Student: How does a small helical binder hold a surface where leucines and aromatic rings lie among arginines and glutamates? The target is an integrase core domain protein from Bifidobacterium, and the binder has 92 residues.

Target: MERKFKASAPNRLHVADITYVRTADGRFDHTAFVTDAFARRIVGWACAAGMGAEEPPLQASERAIAWAAAHGGTDGLVHHSDHGVRHTGTVHATRVMEYGILPSTGTVGDSYDNAMAESVNGAYKTELVWRRKPFQDLRDLELATFRWVLWWNSKRLHRSLGHRTPQAVETEYYTNQAAQAASL

Starting binder: DDDDLDEVVDELVERLAEDPRGALPYLSAAFNDPDAQRELAALVRRLRRRESTPGEFVDQALDLMRRAERRPGSFSPLGAELADRLIRRFRR

Co-folded model of the target and the binder:
């Protein structure tokens, strides 16, 4: 296992990625994920058909930012995006900075990419997309993705988390933080 | 299909009952409107700070969904179906 960034707490590093999903009619839909590196929770996601008015990466990032804001704030949060987001990078990076969040791309991203690339997009493809018939349309994709994200966060056991779910890891973290504060 | 959607709704309701603070990724996925997403985040923060009860949170989140239904384009197609099912589920 090569050395990788490891977040010490929730909402210190978010990793954004995009993947393409072929639909039954031969066109491509897009799924974007934003994952919190600490617990590997998917904290934002979006699906969209083709070249719609809104970008799945931007929607997923805004949802992830809302998550962080609801769970202690965004101070010091790094939002890393990989190669797929670079096409819209100026608009996306500008929006992220408007929330006071540190965008990260490029060379620093190689290390972040290695930390997340094998866990989310790969699992999405091998566990959902490639294990069924092609999706009929965007609604079919969204519904299946919604179910998969629910399962990923609340029921999927992750080897990298000591065979715990993302939800369990986060609950444990916040419980320990509360206990430590009380003992001081 | 409708059976799969009902299963998602049932699972979502169950996750909300277990951990309302963790509901944001699931509920925010329904909205295309950033203002609605920010309102939802504020509702979650109030719940975390014990400034609202779980029952108040559900009522306020449903009110947000009803207001969003009046604005075209506020939901994805799936999001509109989810909001409709959640509103019906909690009105009874």

Tutor: It has to cover the greasy side chains while leaving the charged ones with partners or access to water. All the structures and binding outcomes here are computed, and none is measured. Each trial swaps one or two binder residues and is compared with the reference, the best design so far.

Student: What does Arg45Ser, in the binder's third helix, do to the starting design?

Tutor: It is predicted to be neutral, so the reference stays. Arginine hydrogen-bonds to the backbone of the target's Ala69 and rests against the neighbouring Ala70. Serine keeps only the Ala70 contact, which suggests that the hydrogen bond adds little.

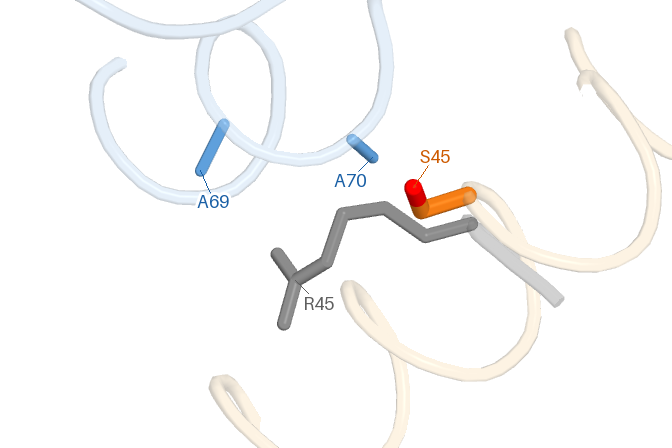
Arg45Ser near the target's Ala69 and Ala70, with the old side chain gray, the new one orange and target residues blue. Only one of the repeated predictions is pictured each time, with dashes for its possible hydrogen bonds; some don't hold up in repeat predictions, and the text doesn't count them.

Student: And Asp1Glu, at the start of the chain?

Tutor: Predicted affinity holds about level, and the swap is set aside. Aspartate only grazes the target's Arg139 and Leu143, and glutamate finds no lasting partner. The backbone hydrogen bond made by the binder's Arg45 also disappears, again without evident cost.

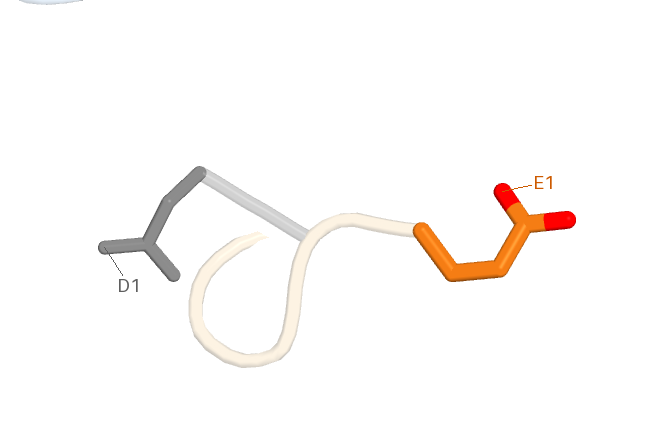
Asp1Glu, with the old binder laid onto the new pose and no target residue close enough to be drawn.

Student: What about Val8Arg, in the first helix?

Tutor: That is a large predicted loss, and it is discarded. Valine nestles against the target's Leu143, Phe146 and Arg147. The variant has no reliable placement, so its contacts are unknown, but a long, positive side chain probably fits badly on a greasy patch beside another arginine.

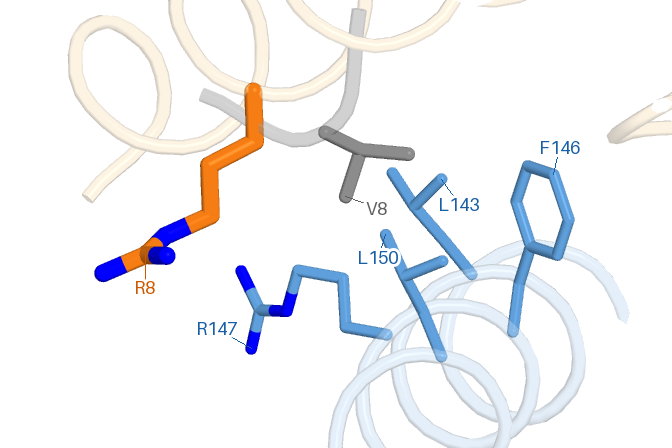
Val8Arg with the target's Leu143, Phe146, Arg147 and Leu150.

Student: How do Asn32Phe and Ser76Ala, both in loops, fare together?

Tutor: Predicted affinity falls steeply, and neither is kept. Asn32 hydrogen-bonds to the target's Gln59, while Ser76 just brushes the target's Glu142. Both swaps remove polar groups, and the resulting binder cannot be positioned with confidence. Either swap, or the combination, could be responsible.

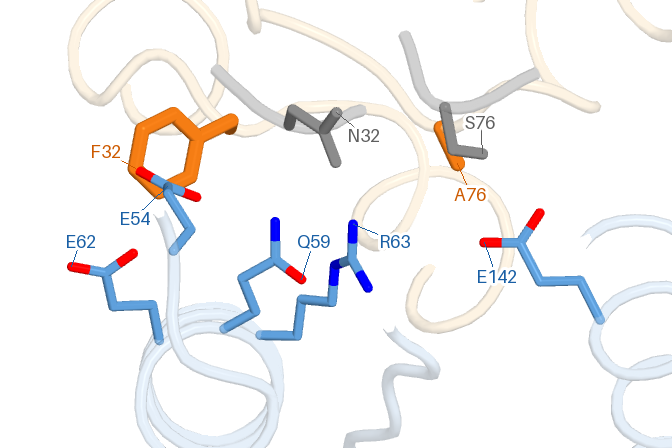
Asn32Phe and Ser76Ala laid onto the earlier pose, with the target's Glu54, Gln59, Glu62, Arg63 and Glu142.

Student: What happens with Leu24Asn, in the second helix?

Tutor: The modelled interaction gets much weaker, so leucine stays. It lies against the target's Ala66 and Trp67, whereas the variant settles into no trustworthy arrangement. Asparagine is similar in size but polar, and shielding its amide from water against a methyl group and an aromatic ring is likely to be costly.

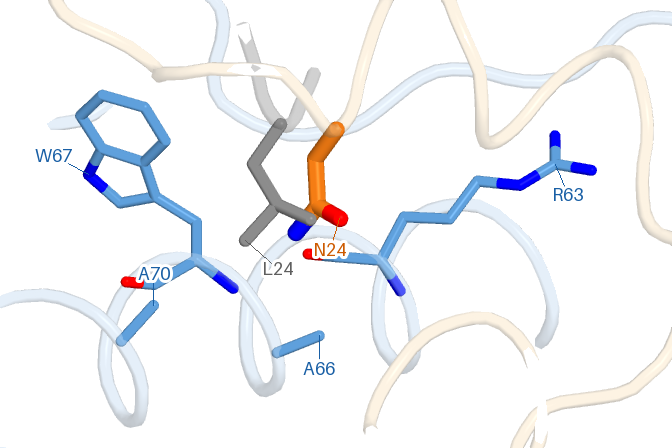
Leu24Asn laid onto the earlier pose, with the target's Arg63, Ala66, Trp67 and Ala70.

Student: Suppose Gly22Asp, in that same helix, is combined with Ser76Thr?

Tutor: The pair gives a predicted gain and becomes the reference. Gly22 skims the target's Arg41 and Trp67; aspartate skims Trp67 and Gln167. Thr76 keeps serine's faint contact with the target's Glu142 and adds one with Arg63.

Elsewhere, the binder's Asp4, Val8 and Tyr26 gain contact with the target's Arg147, Leu150 and Trp45, respectively. The binder's Arg15 no longer sits close to the like-charged target Lys155, although the binder's Leu24 and Pro25 give up some packing. The benefit may come from this resettling, and neither swap can be credited alone.

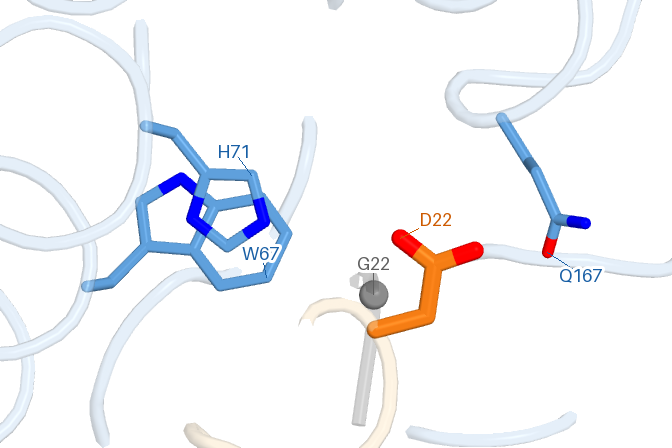
Gly22Asp with the target's Trp67, His71 and Gln167.

Student: What does Tyr26Met, also in the second helix, do to this new reference?

Tutor: It is predicted to be deleterious and is dropped. Tyrosine touches the target's Trp45, Phe146, Val149 and Leu150, and hydrogen-bonds to Asn153. Methionine retains only Phe146 and Leu150. Being hydrophobic is apparently not enough here: the broad ring covers more surface and carries a hydroxyl to a polar partner.

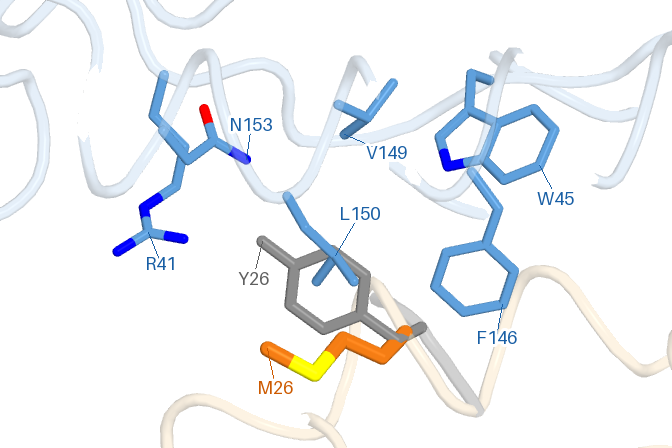
Tyr26Met with the target's Arg41, Trp45, Phe146, Val149, Leu150 and Asn153.

Student: How about Glu11Lys in the first helix with Glu81Ala in the fifth?

Tutor: Predicted affinity falls, so both glutamates stay. Glu11 leans on the target's Leu150, while lysine makes no consistent contact. Glu81 forms a salt bridge with the target's Arg139, which alanine hardly reaches. The binder's Val8 and Leu12 also lose hydrophobic contacts, though its Pro77 picks up the target's Leu138. Removing acids near a basic surface is a plausible cause, but the swaps cannot be separated.

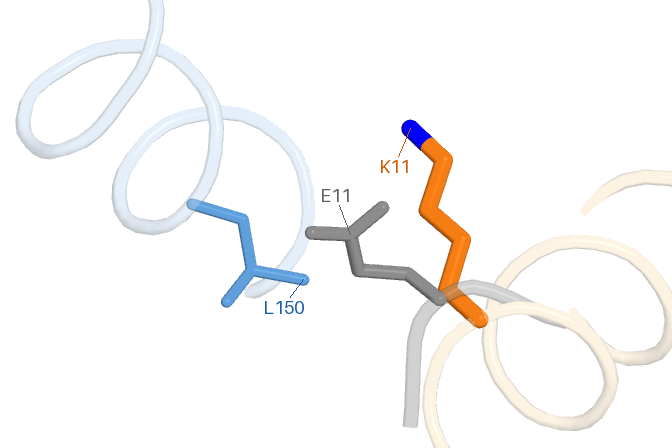
Glu11Lys with the target's Leu150.

Student: And Leu78Asp, in the fifth helix?

Tutor: It is predicted to be severely damaging, and the reference stands. Leucine fits against the target's Glu142, Leu143 and Phe146, and a backbone hydrogen bond links it to Glu142. No dependable complex emerges with aspartate, presumably because it brings a negative charge onto hydrophobic surface beside an acid.

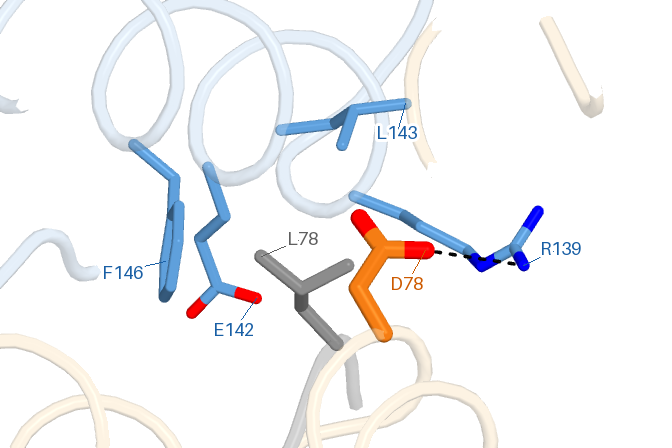
Leu78Asp with the target's Arg139, Glu142, Leu143 and Phe146.

Student: What comes of Ser28Thr, in the second helix?

Tutor: The modelled interaction gets stronger, and this design takes over as the reference. Both residues make a backbone hydrogen bond with the target's Arg63, but threonine also presses against that arginine. Its extra methyl group probably supplies the added fit, since an arginine offers a nonpolar stem as well as a charged tip.

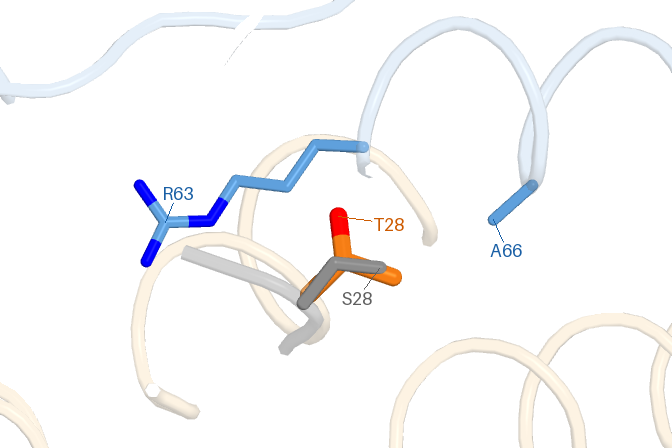
Ser28Thr with the target's Arg63 and Ala66.

Student: Does Asp4Glu, in the first helix, change anything?

Tutor: It is predicted to be tolerated, with no clear gain, so aspartate remains. Either acid touches the target's Leu143 and Arg147 and forms a salt bridge with the latter. The binder's Ala41 gains contact with the target's Ala70, to no visible effect. The charge pairing seems to accommodate either length.

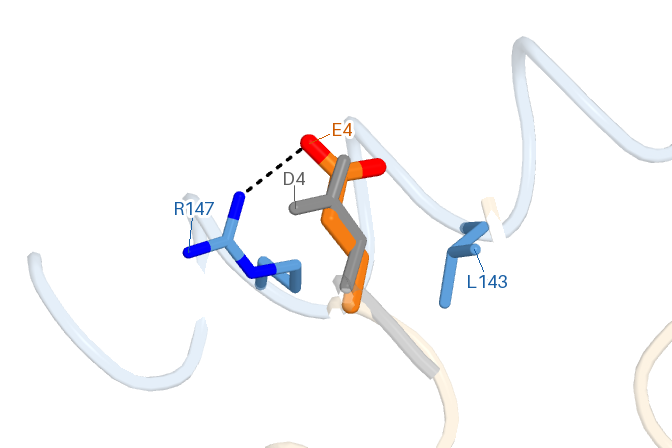
Asp4Glu with the target's Leu143 and Arg147.

Student: What about Arg15Thr, in the first helix, alongside Glu81Trp?

Tutor: Together they bring a predicted loss and are left behind. In this reference, Arg15 lies along the target's Leu150 and hydrogen-bonds to Ser154 and Gln167; threonine scarcely meets Leu150 and loses those bonds. Tryptophan touches the target's Arg139 but cannot replace the salt bridge. The binder's Asp4 and Val8 lose packing too, while its Pro25 regains the target's Val43. Either swap could explain the decline.

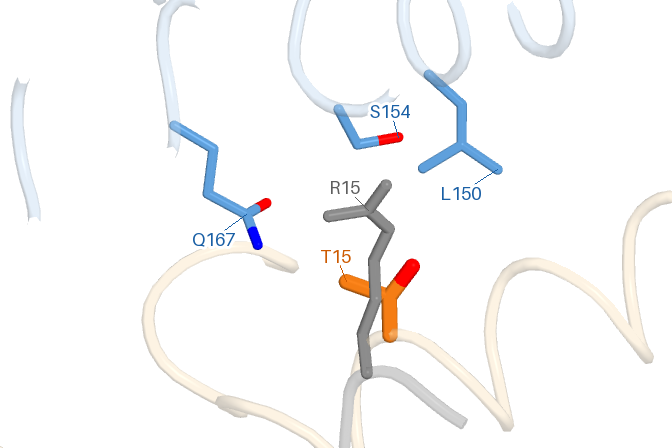
Arg15Thr with the target's Leu150, Ser154 and Gln167.

Student: And Arg21Leu, in the second helix?

Tutor: There is no real change in predicted affinity, and the reference is unchanged. Arginine and leucine alike only graze the target's Trp67 and His71, so this position seems too peripheral for the difference to matter. The binder's Arg45 recovers its hydrogen bond to the target's Ala69 without apparent benefit.

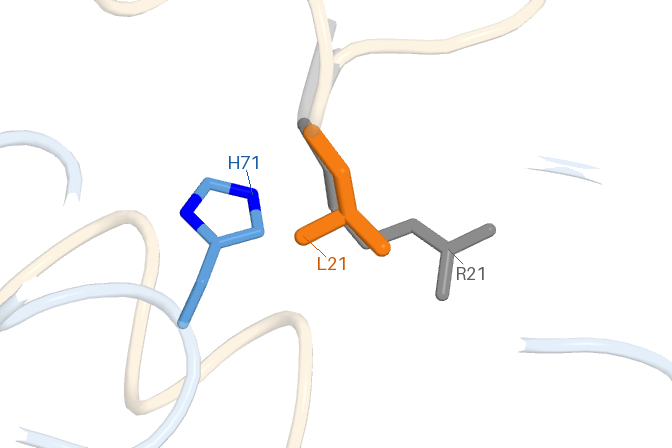
Arg21Leu with the target's His71.

Student: How does Asp4Tyr do with Val44Tyr, in the third helix?

Tutor: The pair is predicted to be deleterious and is not adopted. Tyr4 still meets the target's Leu143 and Arg147, but the salt bridge is gone. Tyr44 adds the target's His71 to valine's contact with Ala70. The binder's Thr28 loses its backbone hydrogen bond with the target's Arg63, while the binder's Arg45 regains its own. The rings may not make up for the lost polar links, though their separate effects are unknown.

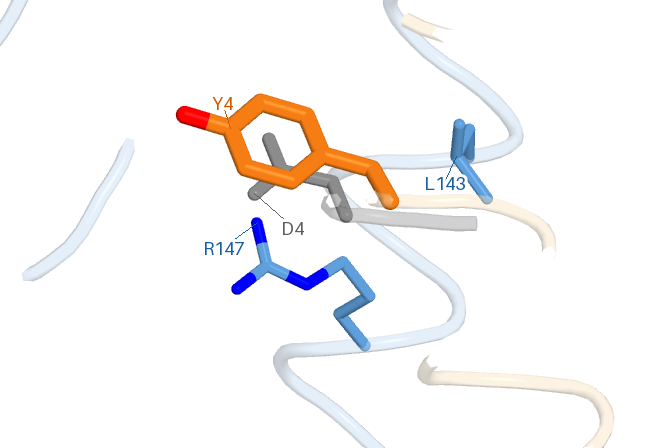
Asp4Tyr with the target's Leu143 and Arg147.

Student: What follows from Leu24Thr plus Pro77Asp, in the fifth helix?

Tutor: The modelled interaction gets weaker, so neither carries forward. Threonine keeps leucine's contact with the target's Trp67 and adds His71. Proline rests on the target's Arg139, but aspartate makes no steady contact despite its opposite charge. The binder's Val8 loses the target's Leu143, and the binder's Leu78 loses its backbone hydrogen bond, although the binder's Ala29 gains one. A more polar residue at position 24 may hurt, as asparagine suggests, but so may losing the proline.

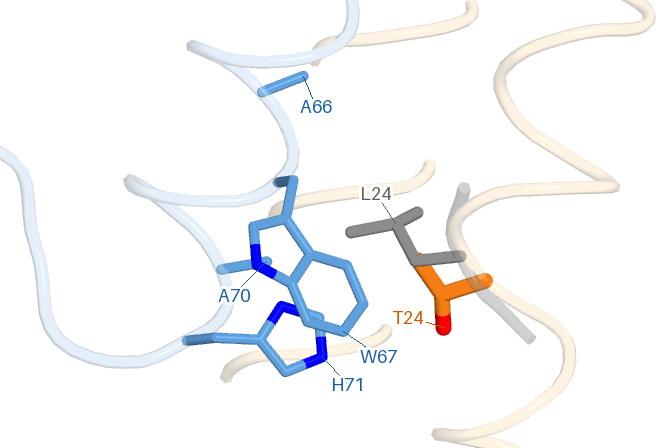
Leu24Thr with the target's Ala66, Trp67, Ala70 and His71.

Student: What about Asn32Gln?

Tutor: That is predicted to be neutral, and asparagine stays. In this reference it only brushes the target's Gln59 and Arg63, and glutamine does the same. Lengthening the amide side chain finds no new partner.

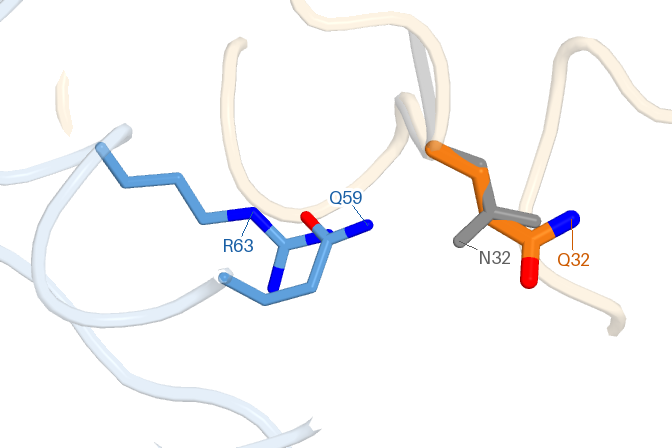
Asn32Gln with the target's Gln59 and Arg63.

Student: And Thr76Asp?

Tutor: Predicted affinity falls sharply, so threonine is retained. It makes only glancing contact with the target's Arg63 and Glu142, but aspartate puts a negative charge close to that glutamate. The binder's Arg15 also ends up against the target's Lys155 and loses its bond to Gln167. The binder's Val8 and Tyr26 shed contacts, while its Leu12 gains one. Repulsion probably unsettles the interface, so even a lightly touching position can matter.

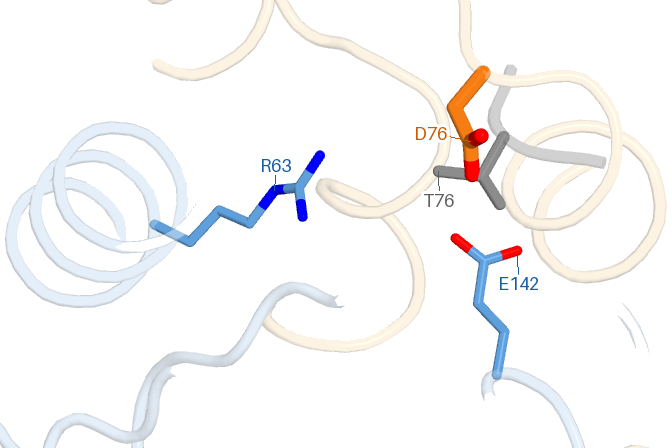
Thr76Asp with the target's Arg63 and Glu142.

Student: How do Glu11Ala and Thr28Val fare together?

Tutor: They are predicted to be tolerated, leaving the reference in place. Alanine keeps glutamate's contact with the target's Leu150 but gives up a salt bridge to Lys155. Valine, shaped much like threonine, preserves both the backbone hydrogen bond and the packing with the target's Arg63. This suggests that the salt bridge and the hydroxyl are dispensable, though opposing effects could cancel.

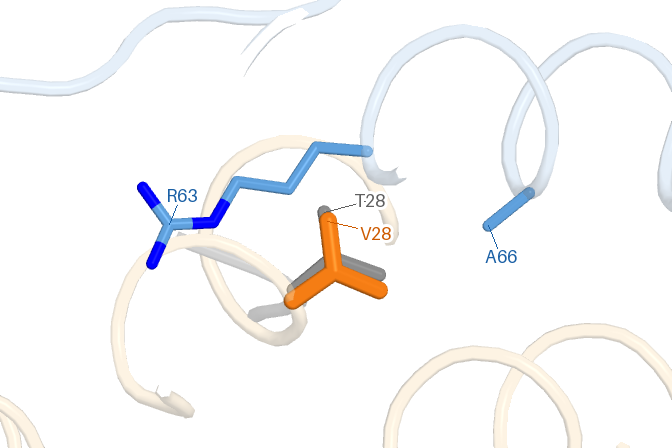
Thr28Val with the target's Arg63 and Ala66.

Student: Which design is best overall?

Tutor: The one carrying Gly22Asp, Ser28Thr and Ser76Thr, a large predicted gain over the start. Its interface is modelled with confidence, and there Asp22 forms a salt bridge with the target's Arg41, a link not seen when that swap first appears.

Final binder: DDDDLDEVVDELVERLAEDPRDALPYLTAAFNDPDAQRELAALVRRLRRRESTPGEFVDQALDLMRRAERRPGSFTPLGAELADRLIRRFRR

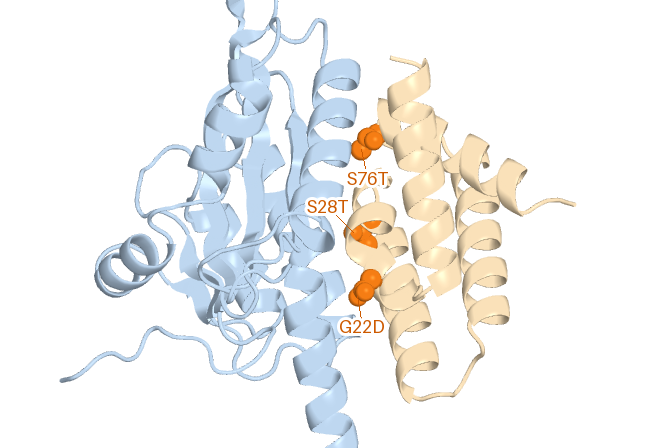
The final complex, with the target pale blue, the binder pale orange and side chains that differ from the start as orange spheres.

Student: So what does this target want from a binder?

Tutor: The predictions favor nonpolar side chains like the binder's Val8 and Leu78 over the target's Leu143 and Phe146, and like its Leu24 against the target's Trp67. At binder position 26 they favor tyrosine, spanning the hydrophobic surface and reaching the target's Asn153. At position 28 they favor a small branched residue against the target's Arg63.

Around that core, they lean toward acids at binder positions 4 and 81, facing the target's Arg147 and Arg139, and toward keeping the binder's Arg15, Asp22 and Thr76, though much of that evidence comes from paired swaps. Binder positions 1, 21, 32 and 45 accept the single swaps tried. The things to avoid are charged or strongly polar groups on the hydrophobic patches, and an acid at binder position 76 or 78, beside the target's Glu142.